Designing an antibody against a Sphingobium VbhA antitoxin domain

A phenylalanine stands out on one helix of our target, an aromatic ring with both charged and greasy neighbours. The target is an antitoxin VbhA domain-containing protein from Sphingobium, and the binder is an antibody Fv.

Target sequence: MSMSDPMKFASQASEMSDREIFDSIHAVGSGENDRDFNTAIFDEAQLRGMLSASEVDAIMASDRSAD

Starting antibody: VH: EVQLVQSGAEVKKPGSSVKVSCKASGGTFSIYVLSWVRQAPGQGLEWMGGIVPIFGSANYAQKFQGRVTITADESTSTAYMELSSLRSEDTAVYYCARRENVGGKKSGSWGQGTLVTVSS VL: NFMLTQPHSVSESPGKTVTISCTRSSGSIRIAGAYWYQQRPGSAPTTVIYRNSNLLSGVPDRFSGSIDSSSNSASLTISGLKTEDEADYYCQSIDTSLRVWVFGGGTKLTVL

In silico complex, binder last:
């Protein structure tokens, strides 16, 4: 049974290596990746202790101001 | 799996500072969360803080905020924990620890521990 | 902050099965994750379980981790107990918003 896109992305992120998560954080740019995928990546990074919620907010705020 | 090798035991006076090092070898360093955990004699494990070396920003347990500084030097693959204003209750074994998911393989490494004794 | 509560000690005979519990006082332990560490006397801890149920490489498959969401608890189960399993066992979970680790108080396992 296929999962919805948000649940599919959450499951995908949980199986990714630390390198893949790190690279996906740095690949967050305007429009290249699915918004739900980026959300899953940031959620997973927080679960792994790579980023805090405030660090995620800062990254997302910087990205919006750059456009 | 990466090996974490820590600096040797130290004897310190109250009011002074200690800086413990943790060198990672046999693997990569920069992207992996590294934590500092201490254990006072006869007590349990207590998390002090952690760092992701490539970001350079550390996070600390509230109890240690203002007294602990955690840093990383990517060029030497070494993390440091410095604890200031030492008191006798800071006598403990200090561990560095790392959890990682490398190519889908999950692992976790602990340093051998560094005994810091604070006495007059 | 949250707390993780473990029994102070458990004991069981060789060949039997033991379960060590870890209850989280607030926030979902399943979502935040539960980790398990073994510490033999005089030694550094070693990691046994990565995030709920993932057994680390080199750890015997008689070790397993599980979550009970209804009680908001994690369990470490050791079947076929051996004398070398005698150790302290710590659970750990995370406040993911603040990147703060919290350890349980530890459980001393005695194999009689």
């Amino acid at each position: 049974m296929s999962m919805s896109d948000p649940m599919k992305f959450a499951s995908q992120a949980s199986e990714m290596s630390d390198r893949e998560i790190f690279d996906s954080i740095h690949a967050v740019g305007s429009g290249e990746n699915d918004r739900d995928f980026n959300t899953a990546i940031f959620d997973e990074a927080q679960l792994r202790g790579m980023l805090s919620a405030s660090e995620v907010d800062a990254i997302m705020a910087s990205d919006r101001s750059a456009d | 799996e990466v090996q974490l090798v820590q600096s040797g035991a130290e004897v310190k006076k109250p009011g002074s500072s200690v800086k413990v090092s943790c060198k990672a070898s046999g693997g990569t360093f920069s992207i992996y969360v590294l934590s500092w955990v201490r254990q006072a004699p006869g007590q349990g494990l207590e998390w002090m803080g952690g760092i992701v070396p490539i970001f350079g920003s550390a996070n600390y347990a509230q109890k240690f905020q203002g007294r602990v500084t955690i840093t990383a030097d990517e060029s030497t693959s070494t993390a440091y924990m410095e604890l200031s204003s030492l008191r006798s209750e800071d006598t403990a074994v200090y561990y560095c620890a790392r959890r990682e998911n490398v190519g889908g393989k999950k692992s976790g490494s602990w340093g051998q521990g560094t005994l810091v004794t604070v006495s007059s | 902050n949250f707390m993780l509560t473990q029994p102070h000690s458990v004991s069981e005979s060789p060949g039997k099965t033991v379960t060590i519990s870890c209850t989280r006082s607030s926030g979902s332990i399943r979502i935040a994750g539960a980790y398990w560490y073994q510490q033999r006397p005089g030694s550094a801890p070693t990691t046994v379980i990565y995030r709920n149920s993932n057994l680390l490489s080199g750890v015997p498959d008689r070790f397993s981790g599980s979550i009970d969401s209804s009680s908001n608890s994690a369990s470490l189960t050791i079947s076929g107990l051996k004398t070398e399993d005698e150790a302290d066992y710590y659970c750990q979970s995370i406040d993911t918003s603040l990147r703060v680790w919290v350890f349980g108080g530890g459980t001393k396992l005695t194999v009689l």

Every structure and every effect on binding here comes from computation, not from experiment. Antibody residues carry H: for the heavy chain or L: for the light chain and are numbered sequentially along each. Target residues, like our phenylalanine, F22, have no prefix.

At the start, the heavy chain covers F22, the nonpolar M50 and L51, and the charged D18 and R19. The light chain lies along the stretch from E44 to E55. Each trial makes a mutation in the parent, meaning the best design so far, and is judged against it.

Problem 1. True or false: L:Y50D weakens predicted binding to the target.

Solution. True, predicted binding becomes weaker, and the parent stays. This framework tyrosine has no stable contact with the target, and the variant cannot be placed reliably, so contacts do not explain the loss. The ring may support the neighbouring CDR-L2 loop in a way that a small, charged aspartate cannot.

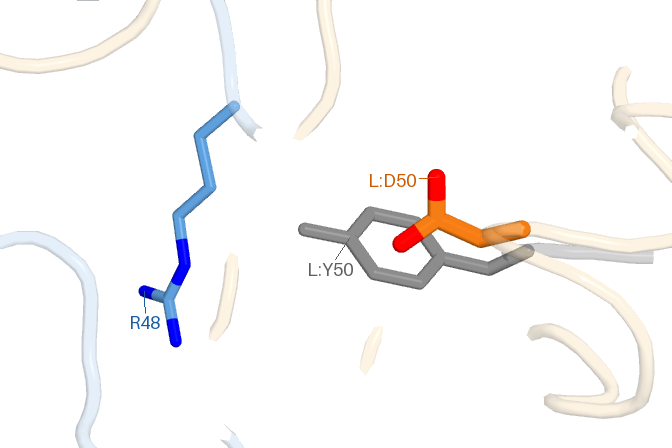
L:Y50D is laid onto the parent's pose near R48, with the old side chain gray, the new one orange and the target blue. In every panel, a dashed line is a polar contact in that particular model; a bond that most other predictions lack is treated as absent in the text.

Problem 2. Does the H:V102D variant still hold onto the target as well as before?

Solution. Yes, and it is predicted to hold even better, so it becomes the parent. The valine, in CDR-H3, has no lasting contact, and the aspartate only grazes S17. Meanwhile H:N101 loses its contact with S17 and its hydrogen bond to the M16 backbone, and L:R99 loses its bond to the G49 backbone. These changes do not explain the gain, though a polar residue may suit this peripheral spot.

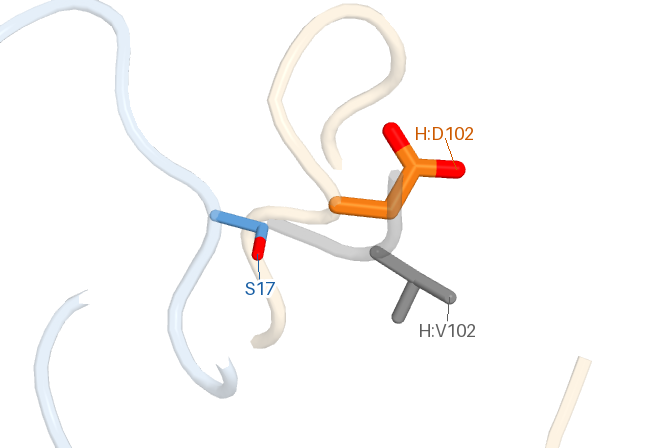
H:V102D is shown with target residue S17.

Problem 3. Does L:R51Y represent an improvement in binding?

Solution. No, the prediction is a large regression. In the parent, this CDR-L2 arginine forms a salt bridge with E44 and rests against L47, although it also lies near the positive R48. Tyrosine removes the charge, and no dependable binding pose emerges. The attraction to E44 seems to outweigh any repulsion from R48.

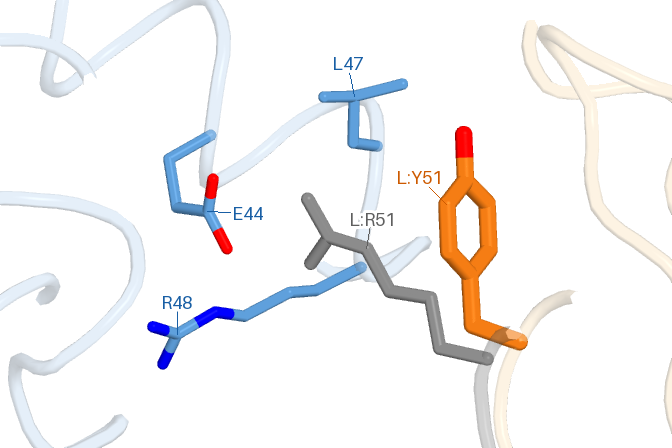
L:R51Y is shown with target residues E44, L47 and R48.

Problem 4. Good or bad for binding: L:R51L?

Solution. Very bad, by prediction. Leucine could in principle keep a nonpolar contact with L47, but it cannot pair with E44 as arginine does, and the modelled complex becomes uncertain. A greasy side chain alone appears insufficient here.

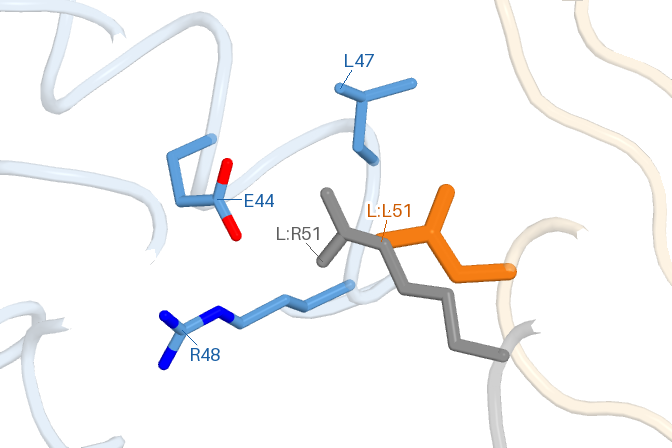
L:R51L appears beside target residues E44, L47 and R48.

Problem 5. True or false: H:G103Y makes the antibody a weaker binder in the model.

Solution. True, it is predicted to be far weaker. This CDR-H3 glycine skims E15, M16 and S17, while the tyrosine variant has no trustworthy pose. There may be no room for a ring, or the loop may need a backbone shape that glycine adopts most easily.

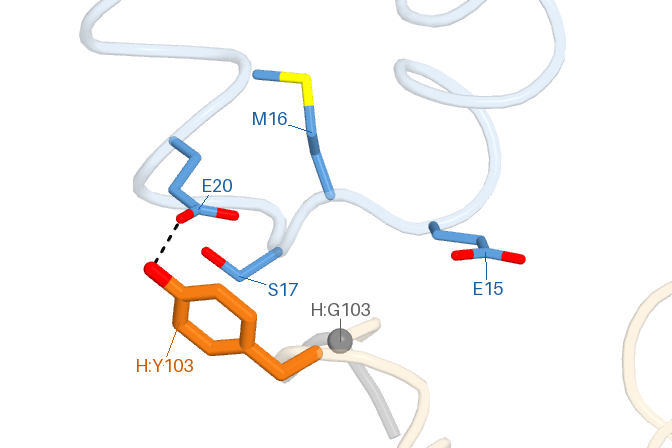
H:G103Y is drawn with target residues E15, M16, S17 and E20.

Problem 6. With H:I31V, does the antibody hold on as well as before?

Solution. Yes, and its computed binding is better still, so the mutation is carried forward. In CDR-H1, isoleucine and valine both nestle against D18, R19 and F22. With the same partners, the reason is not evident. Perhaps valine, one carbon smaller, fits more comfortably against the helix.

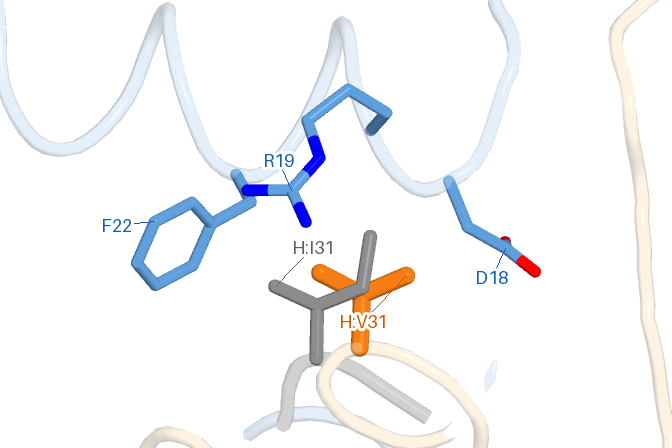
H:I31V is shown with target residues D18, R19 and F22.

Problem 7. Is H:I54L an improvement in binding?

Solution. No, predicted binding is neither better nor worse, and the parent stays. Either isomer lies against F22 from this CDR-H2 position, so branching seems to matter little. Elsewhere, L:R51 loses its contact with L47 at no clear net cost.

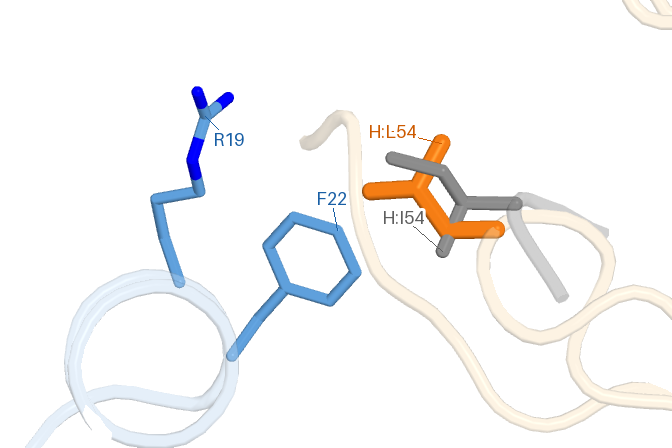
H:I54L appears beside target residues R19 and F22.

Problem 8. Is H:R99Y good or bad for binding?

Solution. Bad, according to the prediction. This CDR-H3 arginine brushes D18 and R48. Tyrosine keeps only the faint contact with D18, and L:R51 comes away from L47. A positive charge near D18 may help, or the ring may disturb neighbouring loops, but such light contacts cannot settle the matter.

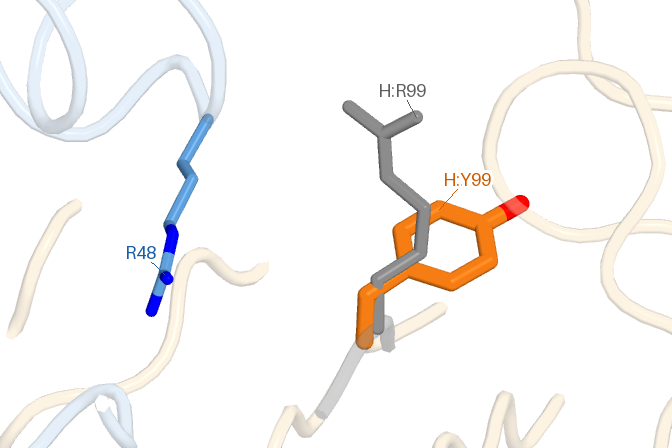
H:R99Y is drawn with target residue R48.

Problem 9. True or false: H:N101G weakens the expected binding.

Solution. True, it is expected to be much weaker. In the parent, this CDR-H3 asparagine leans on R48, while its backbone hydrogen-bonds to both the backbone and the side chain of D18. The glycine variant yields no reliable pose. Why, when glycine has those backbone groups too? Plausibly it loosens the loop that presents them, besides giving up the side chain.

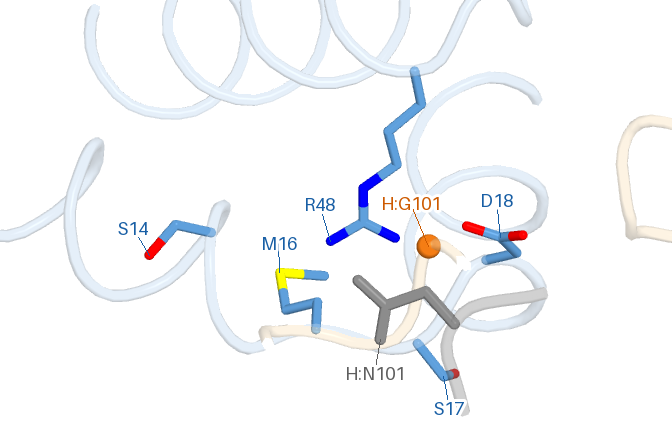
H:N101G is shown with target residues S14, M16, S17, D18 and R48.

Problem 10. Does the H:S30W variant keep its hold on the target as well as the parent does?

Solution. No, it is predicted to hold on less well. The parent's serine, at CDR-H1, hydrogen-bonds to R19, whereas tryptophan finds no consistent partner. Losing that bond is the likely cost, and the added bulk gains no contact in return.

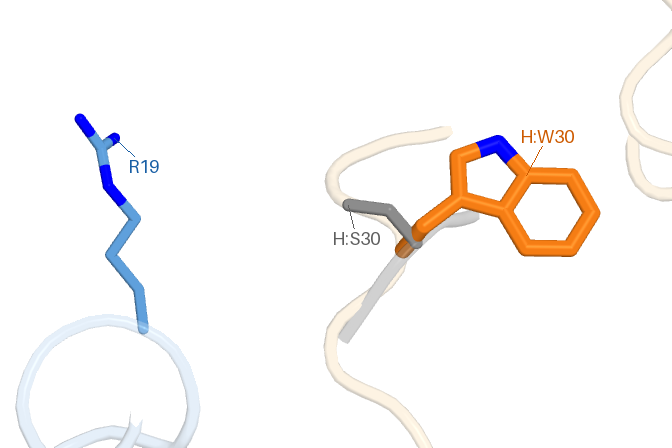
H:S30W appears beside target residue R19.

Problem 11. Does H:S30N improve binding to the target?

Solution. No, computed binding is about the same, and serine stays. Asparagine preserves the hydrogen bond to R19. Set beside the tryptophan result, this suggests that the position wants a modest polar group able to accept a bond from arginine.

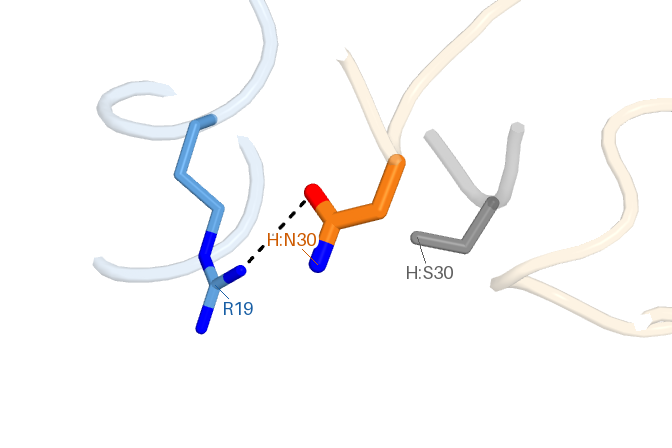
H:S30N is drawn with target residue R19.

Problem 12. Good or bad for binding: L:S97I?

Solution. Neither, in the prediction, so the parent is unchanged. This CDR-L3 residue bonds to A53 backbone to backbone, and does so with either side chain. That probably explains why a swap from small and polar to branched and greasy is tolerated.

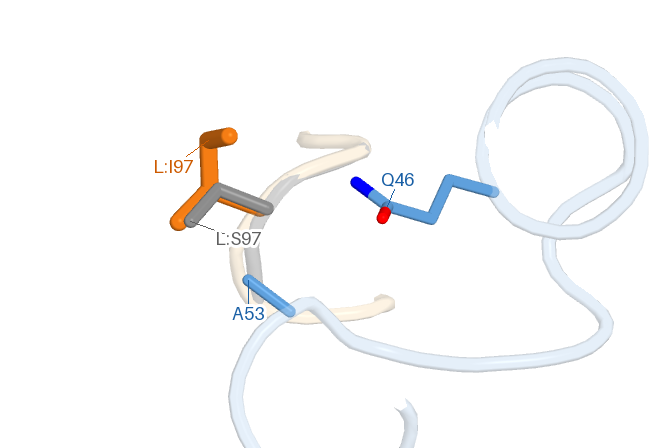
L:S97I is shown with target residues Q46 and A53.

Problem 13. True or false: H:V33E makes modelled binding weaker.

Solution. True, modelled binding falls sharply. The CDR-H1 valine sits against M50, and with glutamate the antibody cannot be positioned with any certainty. Pressing a charge against methionine would strip away its water without supplying a partner, a likely reason for the loss.

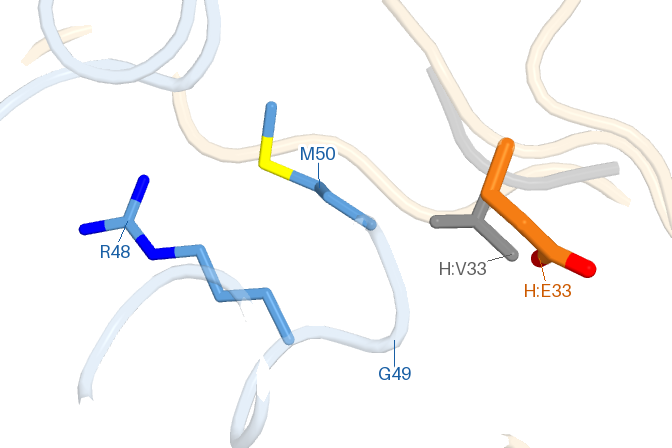
H:V33E appears beside target residues R48, G49 and M50.

Problem 14. Does the antibody hold on as well after H:V52L?

Solution. No, its predicted hold is weaker. Both valine and leucine meet M50 from this CDR-H2 position, so the contacts offer no direct explanation. Both are nonpolar, which points to shape: the longer leucine may fit the space less well.

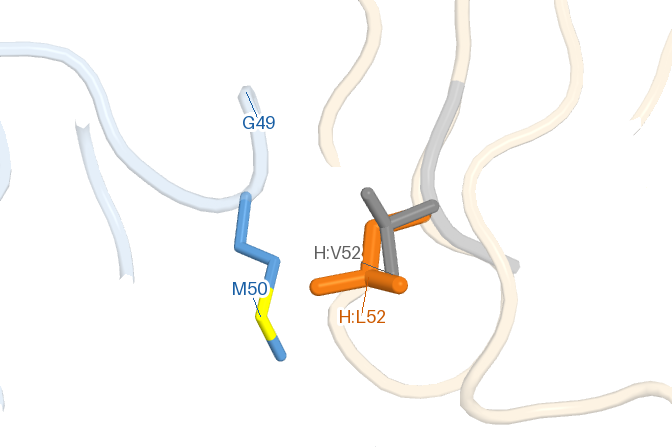
H:V52L is drawn with target residues G49 and M50.

Problem 15. Does H:Y32G represent an improvement?

Solution. No, predicted binding hardly moves, and tyrosine stays. This CDR-H1 residue lies against D18, which glycine only just reaches. If a whole ring can go with so little effect, its contact probably contributes little.

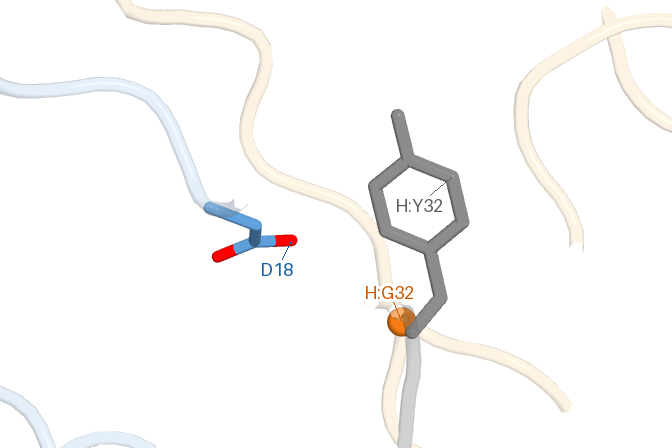
H:Y32G is shown with target residue D18.

Problem 16. Is L:R51F good or bad for binding?

Solution. Bad, with a large predicted loss. Phenylalanine cannot reproduce the arginine's salt bridge to E44, and the variant has no convincing pose. Tyrosine, leucine and phenylalanine all fare alike, which suggests that the missing positive charge is the shared cause.

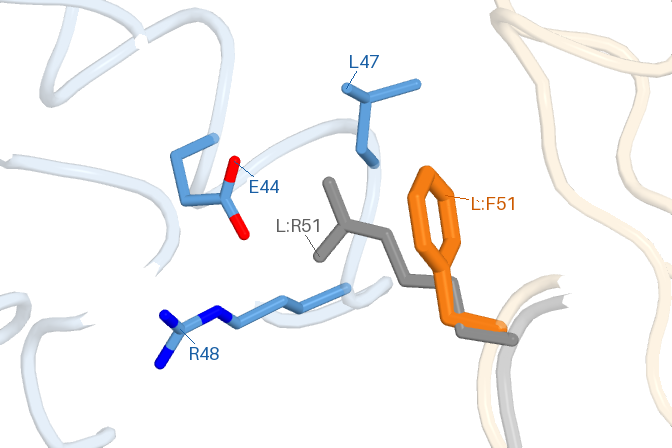
L:R51F appears beside target residues E44, L47 and R48.

Problem 17. True or false: H:I54G weakens predicted binding.

Solution. False, predicted binding becomes stronger, and this variant is the new parent. Isoleucine presses on F22, while glycine scarcely meets it. But look at the neighbours: H:V52 now reaches F22, and H:F55 gains a contact with the target's histidine H26. Removing the side chain seems to let CDR-H2 settle more closely against the helix.

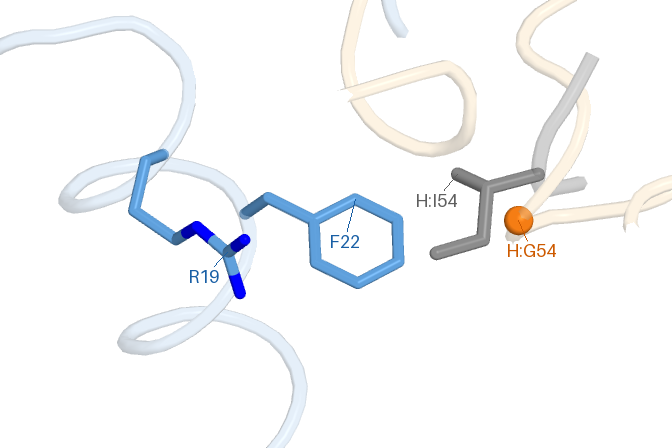
H:I54G is drawn with target residues R19 and F22.

Problem 18. Does the H:G54F variant still hold onto the target as well as before?

Solution. No, it is computed to hold on less well, so glycine stays. Phenylalanine makes real contact with F22 where glycine only grazes it, yet this does not pay. Since glycine also outranks isoleucine, which leucine merely matches, small size or backbone freedom appears to matter more here than direct packing.

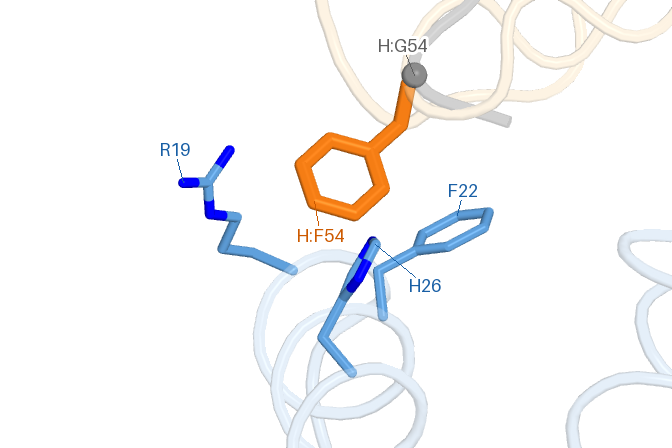
H:G54F is shown with target residues R19, F22 and H26.

The best design overall is H:I31V + H:I54G + H:V102D, with the light chain unchanged. It is predicted to bind far better than the starting antibody, and its interface is modelled with confidence.

Final antibody: VH: EVQLVQSGAEVKKPGSSVKVSCKASGGTFSVYVLSWVRQAPGQGLEWMGGIVPGFGSANYAQKFQGRVTITADESTSTAYMELSSLRSEDTAVYYCARRENDGGKKSGSWGQGTLVTVSS VL: NFMLTQPHSVSESPGKTVTISCTRSSGSIRIAGAYWYQQRPGSAPTTVIYRNSNLLSGVPDRFSGSIDSSSNSASLTISGLKTEDEADYYCQSIDTSLRVWVFGGGTKLTVL

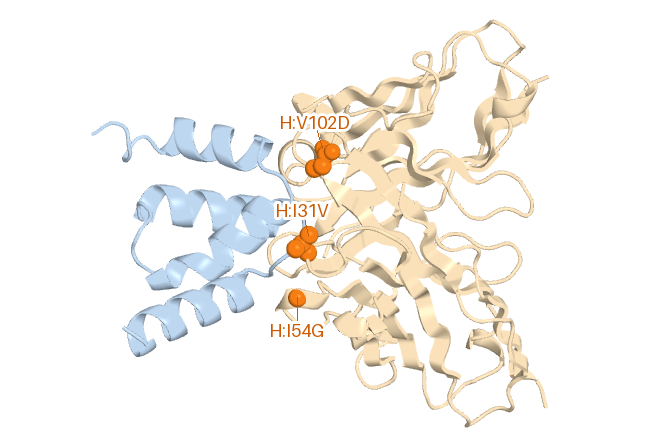
The whole final complex is shown with the target pale blue, the antibody pale orange and the side chains that differ from the start as orange spheres.

So what does this target want from a binder? Around F22 and M50, the predictions favor compact nonpolar side chains: valines at H:31, H:33 and H:52. They favor glycine at H:54, next to H:F55, whose ring spreads across F22, I25, H26, M50 and L51.

Around that patch, they favor specific polar partners: arginine at L:51 for E44, and serine or asparagine at H:30 for R19. In CDR-H3 they favor H:R99, which in the final model bonds to the R48 backbone, and H:N101, whose backbone engages D18, followed by aspartate at H:102 and glycine at H:103. The interface also includes a hydrogen bond from H:S57 and a salt bridge from L:R99, both to E55, and L:T96 against Q46 and L47. Like H:F55, these residues are never varied, so their preferences remain unknown. H:32 and L:97 tolerate the substitutions tried.

The predictions argue most strongly against replacing L:R51 with an uncharged, bulky residue, placing an acid against M50 at H:33, putting glycine at H:101 or adding a ring at H:103. They also disfavor aspartate at L:50, leucine at H:52 and the aromatic residues tried at H:30, H:54 and H:99. On this surface, they reward a close fit and matched polar partners over added bulk.